A protein surface that mixes lysine and arginine with leucine and aromatic side chains poses a chemical problem: a binder has to cover nonpolar groups without leaving the neighbouring charges buried and unpaired. The site considered here, on Protein LURP-one-related 7 from Arabidopsis thaliana, was of this kind. All structures and outcomes were computed, and statements about binding express the quality of a predicted interface, untested by experiment.

Target sequence: MADSETPYHPDPEDLRRIPVDLFASKKLPGLSSGDLGFADSSEHLVFILRKSSSSLKSLLDSSGVPLFSISRLHNGVWELHKGDVEKRKDLVLTVKRTSKRFSKTESEVSFAGESSENLVIKGVPFQKSCTIYSQDSIVAQTSLMYKLRQIYVGRSKFRLTIFPGSIDHSLVVAMVAIFLQG

Starting nanobody (VHH): ELQLVESGGGLVQAGGSLTVSCAASGFTFDDYAMGWSRQAPGKERELVAGITSGGSTYYADSVEGRFTISRDNAKNTLYLQMNSLKPEDTAMYYCAADQYYDSSGWEYFDYWGQGTQVTVSG

The predicted pose of the binder on its target:
């Protein structure tokens, strides 16, 4: 029995085994002024981060439909809620800084409900450096575009690589947005 | 229109202290990452310190422990407190601003001020 007799059939699980890159940029087709877009490698818009006020932002899908609202509490904890900023629904997760040593920051993501598994985010927010861990596994990581500068001058601001796993990409983008802001 | 205006530069003796500030106008200051870059004659621009909109800071190794960056969002003002100054800190100091998750490094900041001169004698 040879495996060469079975044609490759890409299903959702096989497609998720390959890391996905999103490119953060302020200049993309269909992006409104003032928004930050996350696009795929073909520059198709996937997510939009939009400011509603100094402490409140929305994560939207490519059609502009609100997915989540992002808010910072007075104690420095960040909250992610489903829905529009004007009508927030269920709390999805919180992000709290747990360590700051010089320029390096560590934060913990706690999901709402009865889940006991938290994520850890480590990096240097000012340098757009961010790695999200689930225990020993890397969920997602940002990378700097400076080595591609001469090839891609003026295009993308940073790249977000999301590794195969069970965490929804919109949640990953939201967690990155929270960590790099603060 | 966005403007960044630095002030507070001057001549100071080695070992001394100086605070430079940057007044910002024409944009929502809270939303911007801010930073200080410096350039000495004949040298490349160097990122000295940075601060995100949420207050996380960054310092170049050469100034860590001696310089402190801070921001007052109510006054739209960025500060750099420079202590234990050395002659090698002599440079033109530039305020810079970057909206959202711009590229790393100072060559990709969207907006820059005209600079304020800091000269450390000794």
């Amino acid at each position: 029995m040879a495996d060469s007799e079975t044609p490759y059939h890409p299903d959702p699980e096989d497609l998720r085994r390959i890391p996905v890159d999103l490119f953060a940029s302020k200049k993309l087709p269909g992006l409104s002024s003032g928004d930050l877009g996350f696009a795929d490698s073909s520059e198709h818009l996937v997510f939009i981060l939009r400011k509603s006020s100094s402490s409140l932002k929305s994560l939207l899908d490519s059609s502009g439909v609100p997915l989540f609202s992002i808010s910072r509490l007075h104690n420095g904890v960040w909250e992610l809620h489903k829905g529009d900023v004007e009508k927030r629904k269920d709390l999805v997760l919180t992000v709290k800084r747990t360590s700051k040593r010089f320029s390096k920051t560590e934060s913990e993501v706690s999901f709402a409900g009865e889940s006991s598994e938290n994520l850890v985010i480590k990096g240097v927010p000012f340098q757009k450096s961010c790695t999200i861990y689930s225990q020993d596994s890397i969920v997602a990581q940002t990378s700097l575009m400076y080595k591609l500068r001469q090839i891609y001058v003026g295009r993308s601001k940073f790249r977000l690589t999301i590794f195969p796993g069970s965490i929804d990409h919109s949640l990953v983008v939201a967690m990155v947005a929270i960590f790099l802001q603060g | 229109e966005l403007q960044l205006v630095e002030s507070g530069g001057g001549l100071v003796q080695a070992g001394g202290s100086l605070t430079v500030s940057c007044a910002a106008s024409g944009f929502t200051f809270d939303d911007y990452a801010m930073g200080w870059s410096r350039q000495a004659p004949g040298k490349e621009r160097e990122l000295v310190a940075g601060i995100t909109s949420g207050g996380s800071t960054y310092y170049a190794d050469s100034v860590e422990g001696r310089f402190t960056i801070s921001r007052d969002n109510a006054k739209n003002t960025l500060y750099l407190q420079m202590n234990s100054l050395k002659p090698e800190d002599t440079a033109m100091y530039y305020c810079a601003a970057d909206q959202y998750y711009d590229s790393s490094g100072w060559e990709y900041f969207d907006y820059w001020g005209q600079g304020t001169q800091v000269t450390v004698s000794g």

Residues were numbered sequentially along each chain, with no antibody numbering scheme. Each round applied swaps to the best design so far, the incumbent. The starting nanobody had no reliable placement on the target.

Round 1 combined the framework swaps S62T/E64K with Y100F in CDR3, and the modelled interaction stayed about the same. Neither design docked convincingly, so the loss of the tyrosine hydroxyl and the framework charge reversal could not be tied to any contact. The starting design remained the incumbent.

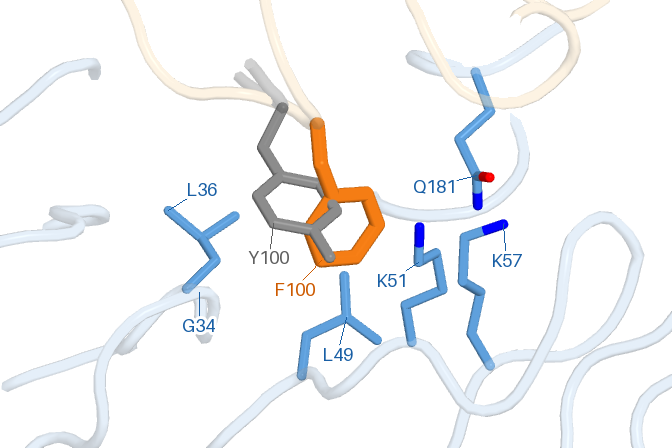
Y100F is shown with target G34, L36, L49, K51, K57 and Q181, the old side chain in gray, the new one in orange and target residues in blue. Dashes in these pictures mark polar contacts in a single prediction; only those that persist from model to model count as bonds in the text.

In round 2, G50I/G54L in CDR2 and Y101G/D102E in CDR3 weakened the modelled interaction and were discarded. Adding bulk at two glycines or removing an aromatic ring might have been costly, but the pose remained too uncertain to say.

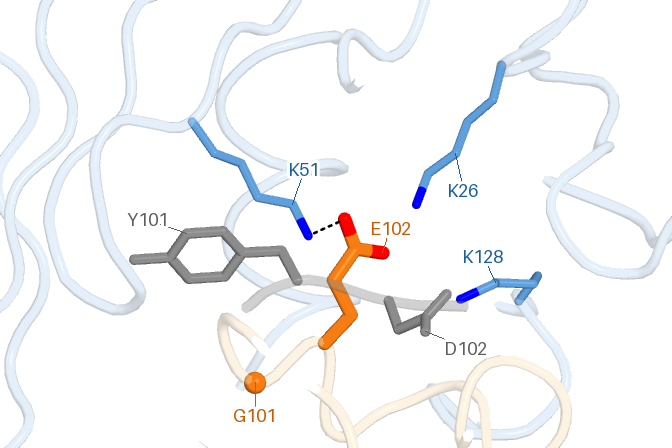
Y101G/D102E is shown with target K26, K51 and K128, the old binder laid onto the new pose.

Round 3 altered CDR3 with Y101E/D102Q/S103D/D110P, which made no appreciable difference to the modelled interaction. Redistributing the loop's acids and introducing a proline still gave no dependable pose, and the swaps were dropped.

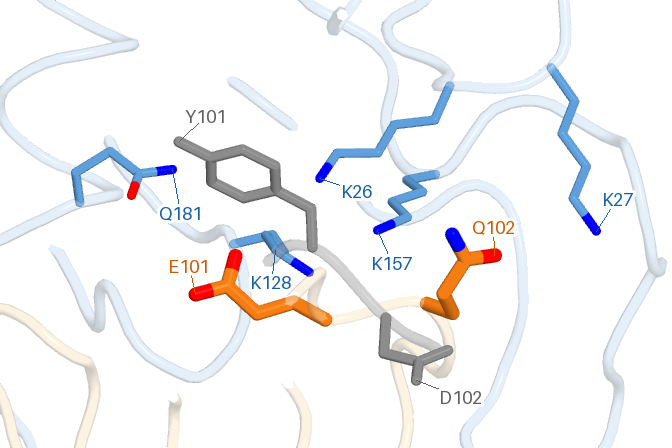
Y101E/D102Q appears with target K26, K27, K128, K157 and Q181, the old binder overlaid on the new pose.

With S62T/E64K/Y101W/W106Y in round 4, the modelled interaction got stronger, and this design became the incumbent. A defined pose emerged in which W101 of CDR3 lay against target L36, L49, K128, F158, A177, L180 and Q181, its backbone hydrogen bonding to K128. Framework K64 rested on target F102, while binder T62 and Y106 made no consistent contact. The broad indole plausibly suited this largely nonpolar patch of strand and helix. Because the framework swaps had not helped in round 1, the CDR3 pair probably mattered, although its members were not tested separately.

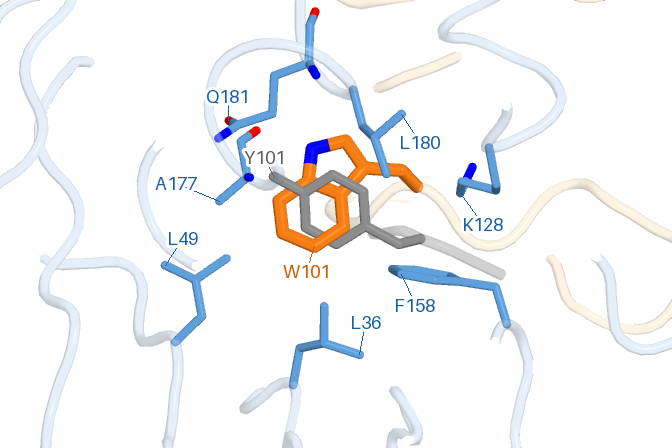
Y101W is shown among target L36, L49, K128, F158, A177, L180 and Q181.

Round 5 tried W101L/Y106W, and the modelled interaction got weaker. The pose became uncertain, leaving no evidence that leucine could replace the indole against the nonpolar patch. Its smaller surface was one possible cause and the simultaneous change at binder position 106 another. The incumbent stood.

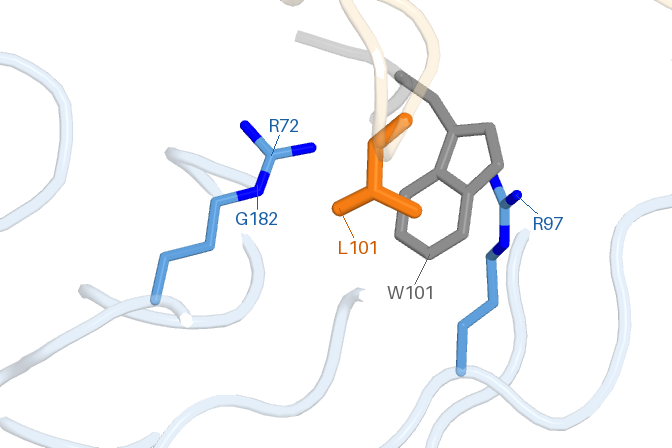
W101L is shown with target R72, R97 and G182, the old binder laid onto the new pose.

The single CDR2 swap I51L, in round 6, left the modelled interaction essentially level and was not kept. Both isomers only grazed target F126. Elsewhere, hydrogen bonds to target G34, R97 and Q181 gave way to contacts with target S103, Y146 and R149, an exchange that apparently balanced out.

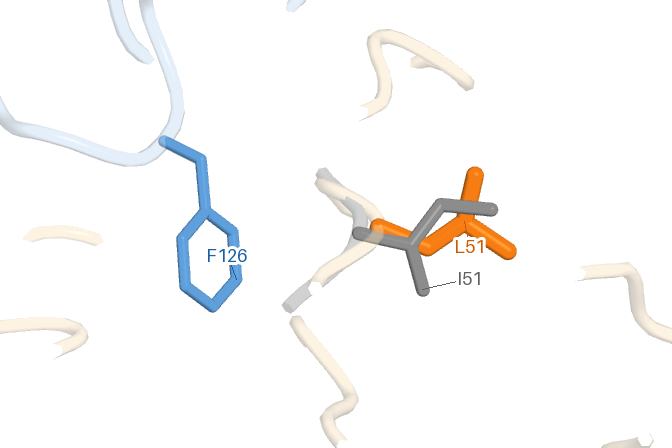
I51L is shown beside target F126.

Round 7 joined A33T in CDR1 to W101F/Y106W and gave a weaker modelled interaction, so the incumbent was retained. Binder A33 had only brushed target F126, whereas W101 had covered the nonpolar patch, and the variant could no longer be placed reliably. As in round 5, binder positions 101 and 106 changed together, which prevented assigning the loss to one swap.

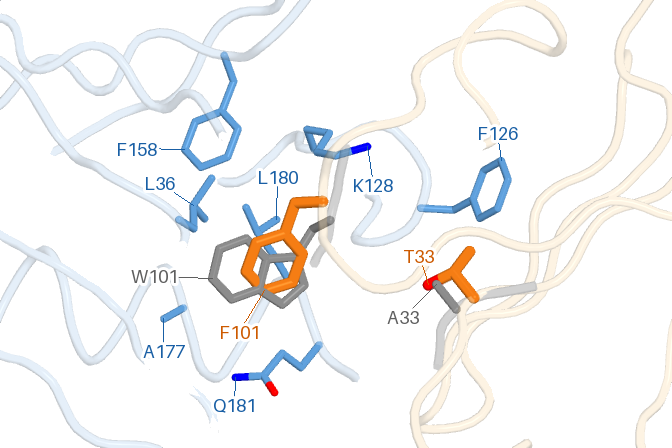
A33T/W101F appears with target L36, F126, K128, F158, A177, L180 and Q181.

In round 8, S53E/W101F/E107K strengthened the modelled interaction and was carried forward. In CDR2, S53 had hydrogen bonded to the backbone of target Q181; E53 instead lay against Q181 and formed a salt bridge with target K26. The pose shifted, bringing binder D30 into a salt bridge with target K51 and the backbone of binder D31 to target K26, at the cost of hydrogen bonds from binder T52 and G54. Binder F101 did not keep the tryptophan's packing, and position 107 had no stable contact before or after. Better charge pairing may have outweighed the lost nonpolar contact.

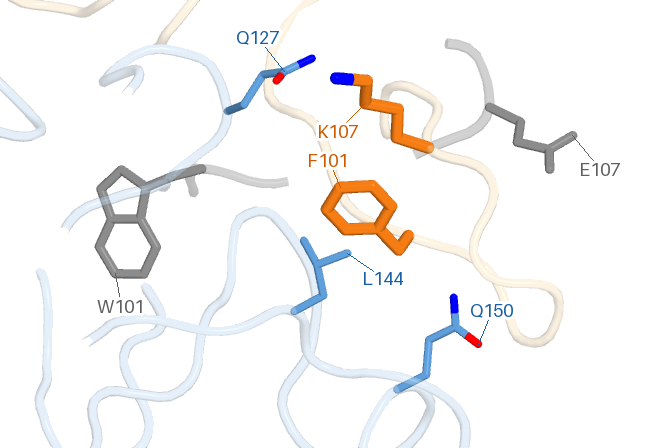
W101F/E107K is shown with target Q127, L144 and Q150, the old binder superimposed on the new pose.

Round 9 introduced I51V/Y100G/S104I, which weakened the modelled interaction and was set aside. All three original residues had made only marginal contact. Binder V51 and G100 remained marginal, while I104 settled against target Y146. The pose moved again, losing the new links from binder D30 and D31 to target K51 and K26, along with the packing of binder A33 against target F126. Glycine may have loosened CDR3, but the swaps' separate effects were unresolved.

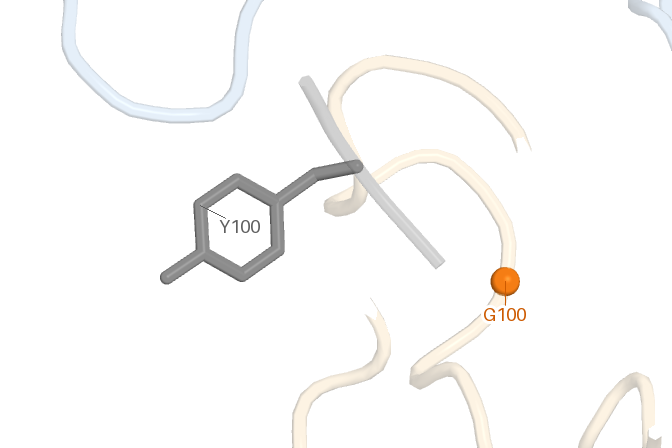
Y100G is shown with the old binder laid onto the new pose and no target residue near enough to draw.

After E53S/Y106W/K107E in round 10, the modelled interaction was far weaker, and the incumbent stayed. No credible pose survived. Serine could not supply the salt bridge from binder E53 to target K26, on which that arrangement may have depended. Binder Y106 and K107 had lacked steady contacts, although replacing them could have affected the shape of CDR3.

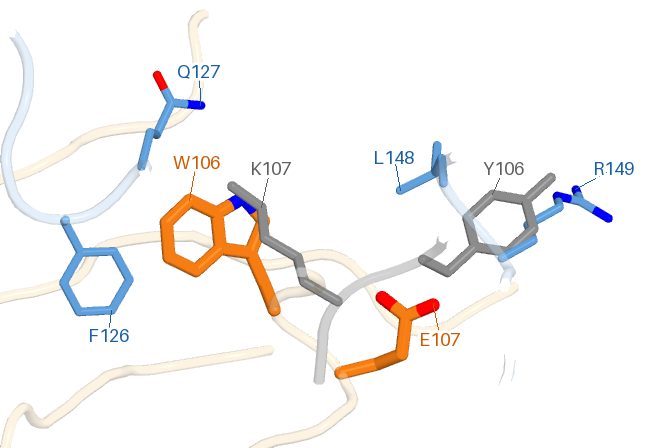
Y106W/K107E appears with target F126, Q127, L148 and R149, the old binder overlaid on the new pose.

Round 11 applied E53S/D102G/S103E/Y106W/K107E, and the modelled interaction grew stronger, giving a new incumbent in a different pose. Binder D102 and S103 had not engaged the target consistently; now the G102 backbone hydrogen bonded to target K128, and E103 formed a salt bridge with target K26 while touching target S156. Binder S53 hydrogen bonded to target R72 and the Q181 backbone, and binder positions 106 and 107 remained unengaged. Only D102G/S103E distinguished this design from that of round 10, so the pair accounted for the reversal. Glycine possibly allowed a loop conformation in which E103 could take over the lysine previously paired with E53.

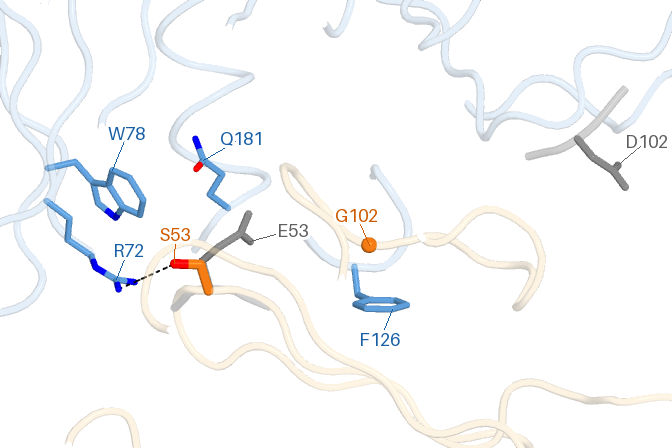
E53S/D102G is shown with target R72, W78, F126 and Q181, the old binder laid onto the new pose.

S53E/Y100W/E107Q followed in round 12 and made the modelled interaction stronger, so all three swaps were kept. Binder E53 preserved the backbone bond to target Q181 and replaced serine's hydrogen bonds to target R72 with salt bridges to both R72 and K57. Binder Y100 had lain against target G34, D35, L36, L49 and K57. W100 kept most of that footprint and the hydrogen bond to the G34 backbone, lost the one to L49, and reached target K26, R50 and K51. Binder Q107 made no lasting contact, while binder D31 gained contacts with target K51 and a salt bridge to K57. An acid between two cations and an indole against long basic side chains both made chemical sense, but neither could be credited alone.

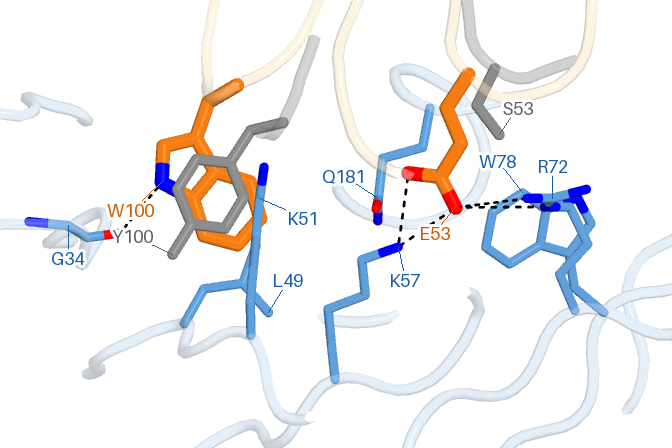
S53E/Y100W is shown among target G34, L49, K51, K57, R72, W78 and Q181.

Round 13 paired F27R in CDR1 with W106Y in CDR3, and the modelled interaction was little changed. Neither position engaged the target steadily before or after. Contacts elsewhere were traded, with binder D31 switching its salt bridge from target K57 to K51. The incumbent was retained.

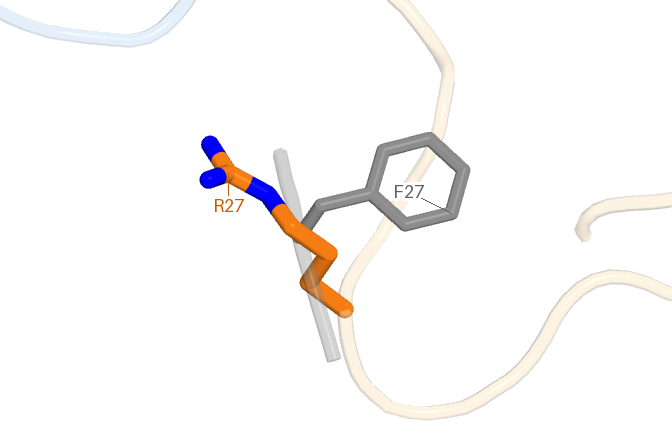
F27R is shown with no target residue close enough to draw.

W106Y alone, in round 14, neither strengthened nor weakened the modelled interaction noticeably and was not adopted. The tyrosine just reached target V153, and binder L47 and G54 gained contacts without evident benefit. In this pose, either aromatic residue seemed acceptable at binder position 106.

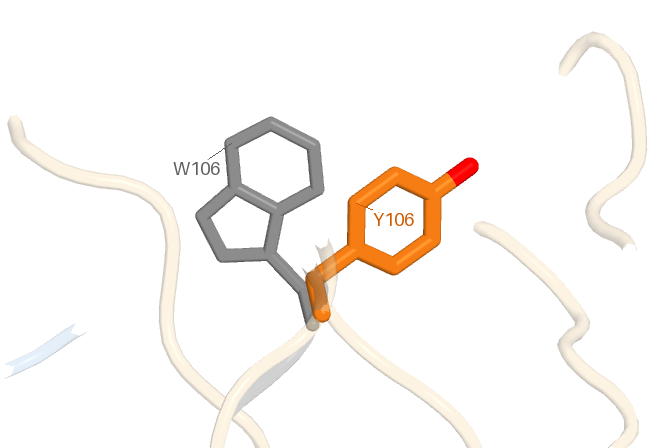
W106Y appears without target residues, none being near enough to draw.

In round 15, the CDR1 swap D31S made the modelled interaction slightly weaker and was rejected. Serine kept the backbone hydrogen bond to target K51, added one from its side chain and touched target S54, but gave up the salt bridge to target K57 and the bond to the target S55 backbone. A new salt bridge between binder D30 and target R72 may have cushioned the loss of the charge.

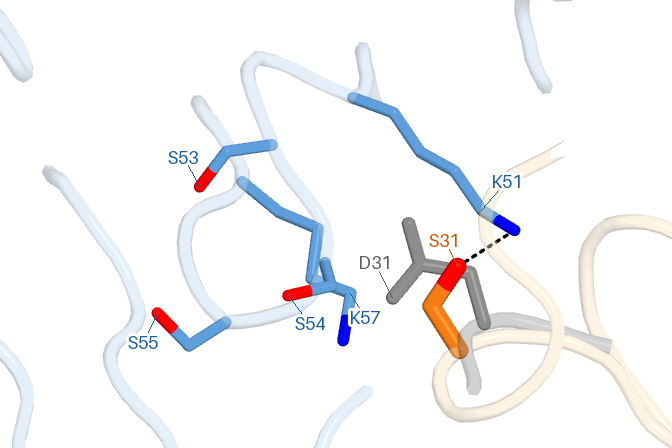
D31S is shown with target K51, S53, S54, S55 and K57.

The best design overall was that of round 12, which differed from the start by S53E/S62T/E64K/Y100W/Y101F/D102G/S103E/E107Q. Its modelled interaction was far stronger than that of the starting nanobody, and its interface was predicted with confidence.

Final sequence: ELQLVESGGGLVQAGGSLTVSCAASGFTFDDYAMGWSRQAPGKERELVAGITEGGSTYYADTVKGRFTISRDNAKNTLYLQMNSLKPEDTAMYYCAADQWFGESGWQYFDYWGQGTQVTVSG

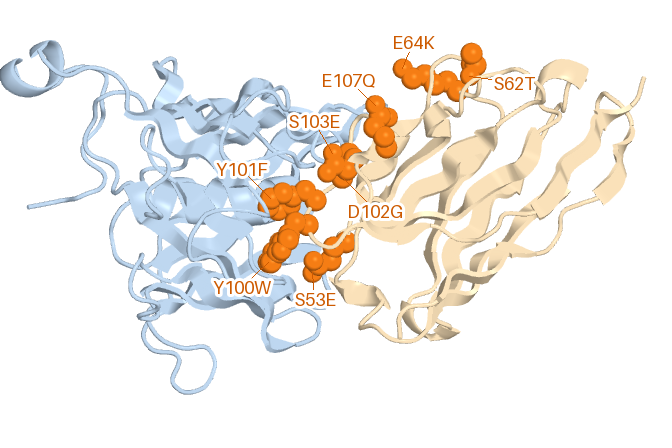
The whole final complex is shown with the target in pale blue, the binder in pale orange and the side chains that differ from the start as orange spheres.

Taken together, the predictions favored an aromatic CDR3 centre surrounded by acids. Binder W100 lay across target L36, L49 and the adjoining basic residues, while F101 occupied the patch of target L36, F158, A177, L180 and Q181. Around them, binder D31 paired with target K57, E53 with target K57 and R72, D98 and D110 with target K26, and E103, next to the flexible G102, now with target K128. Binder T52, Y58 and F109 covered target F126, and the CDR2 backbone hydrogen bonded to target Q181. Several of these roles rested on the final model alone, since the positions were never varied.

The predictions disfavored replacing the acid at binder position 31 with serine, though only slightly. They also went against designs with glycine at 100 or 101, leucine at 101, or bulky residues at 50 and 54, all tested alongside other swaps. Binder positions 27 and 106 tolerated the swaps tried in the final pose. An aromatic residue at 101 was not sufficient by itself: the strongest predicted binding combined rings at 100 and 101 with the G102/E103 pair and carboxylates at 31 and 53 facing the target's lysines and arginine.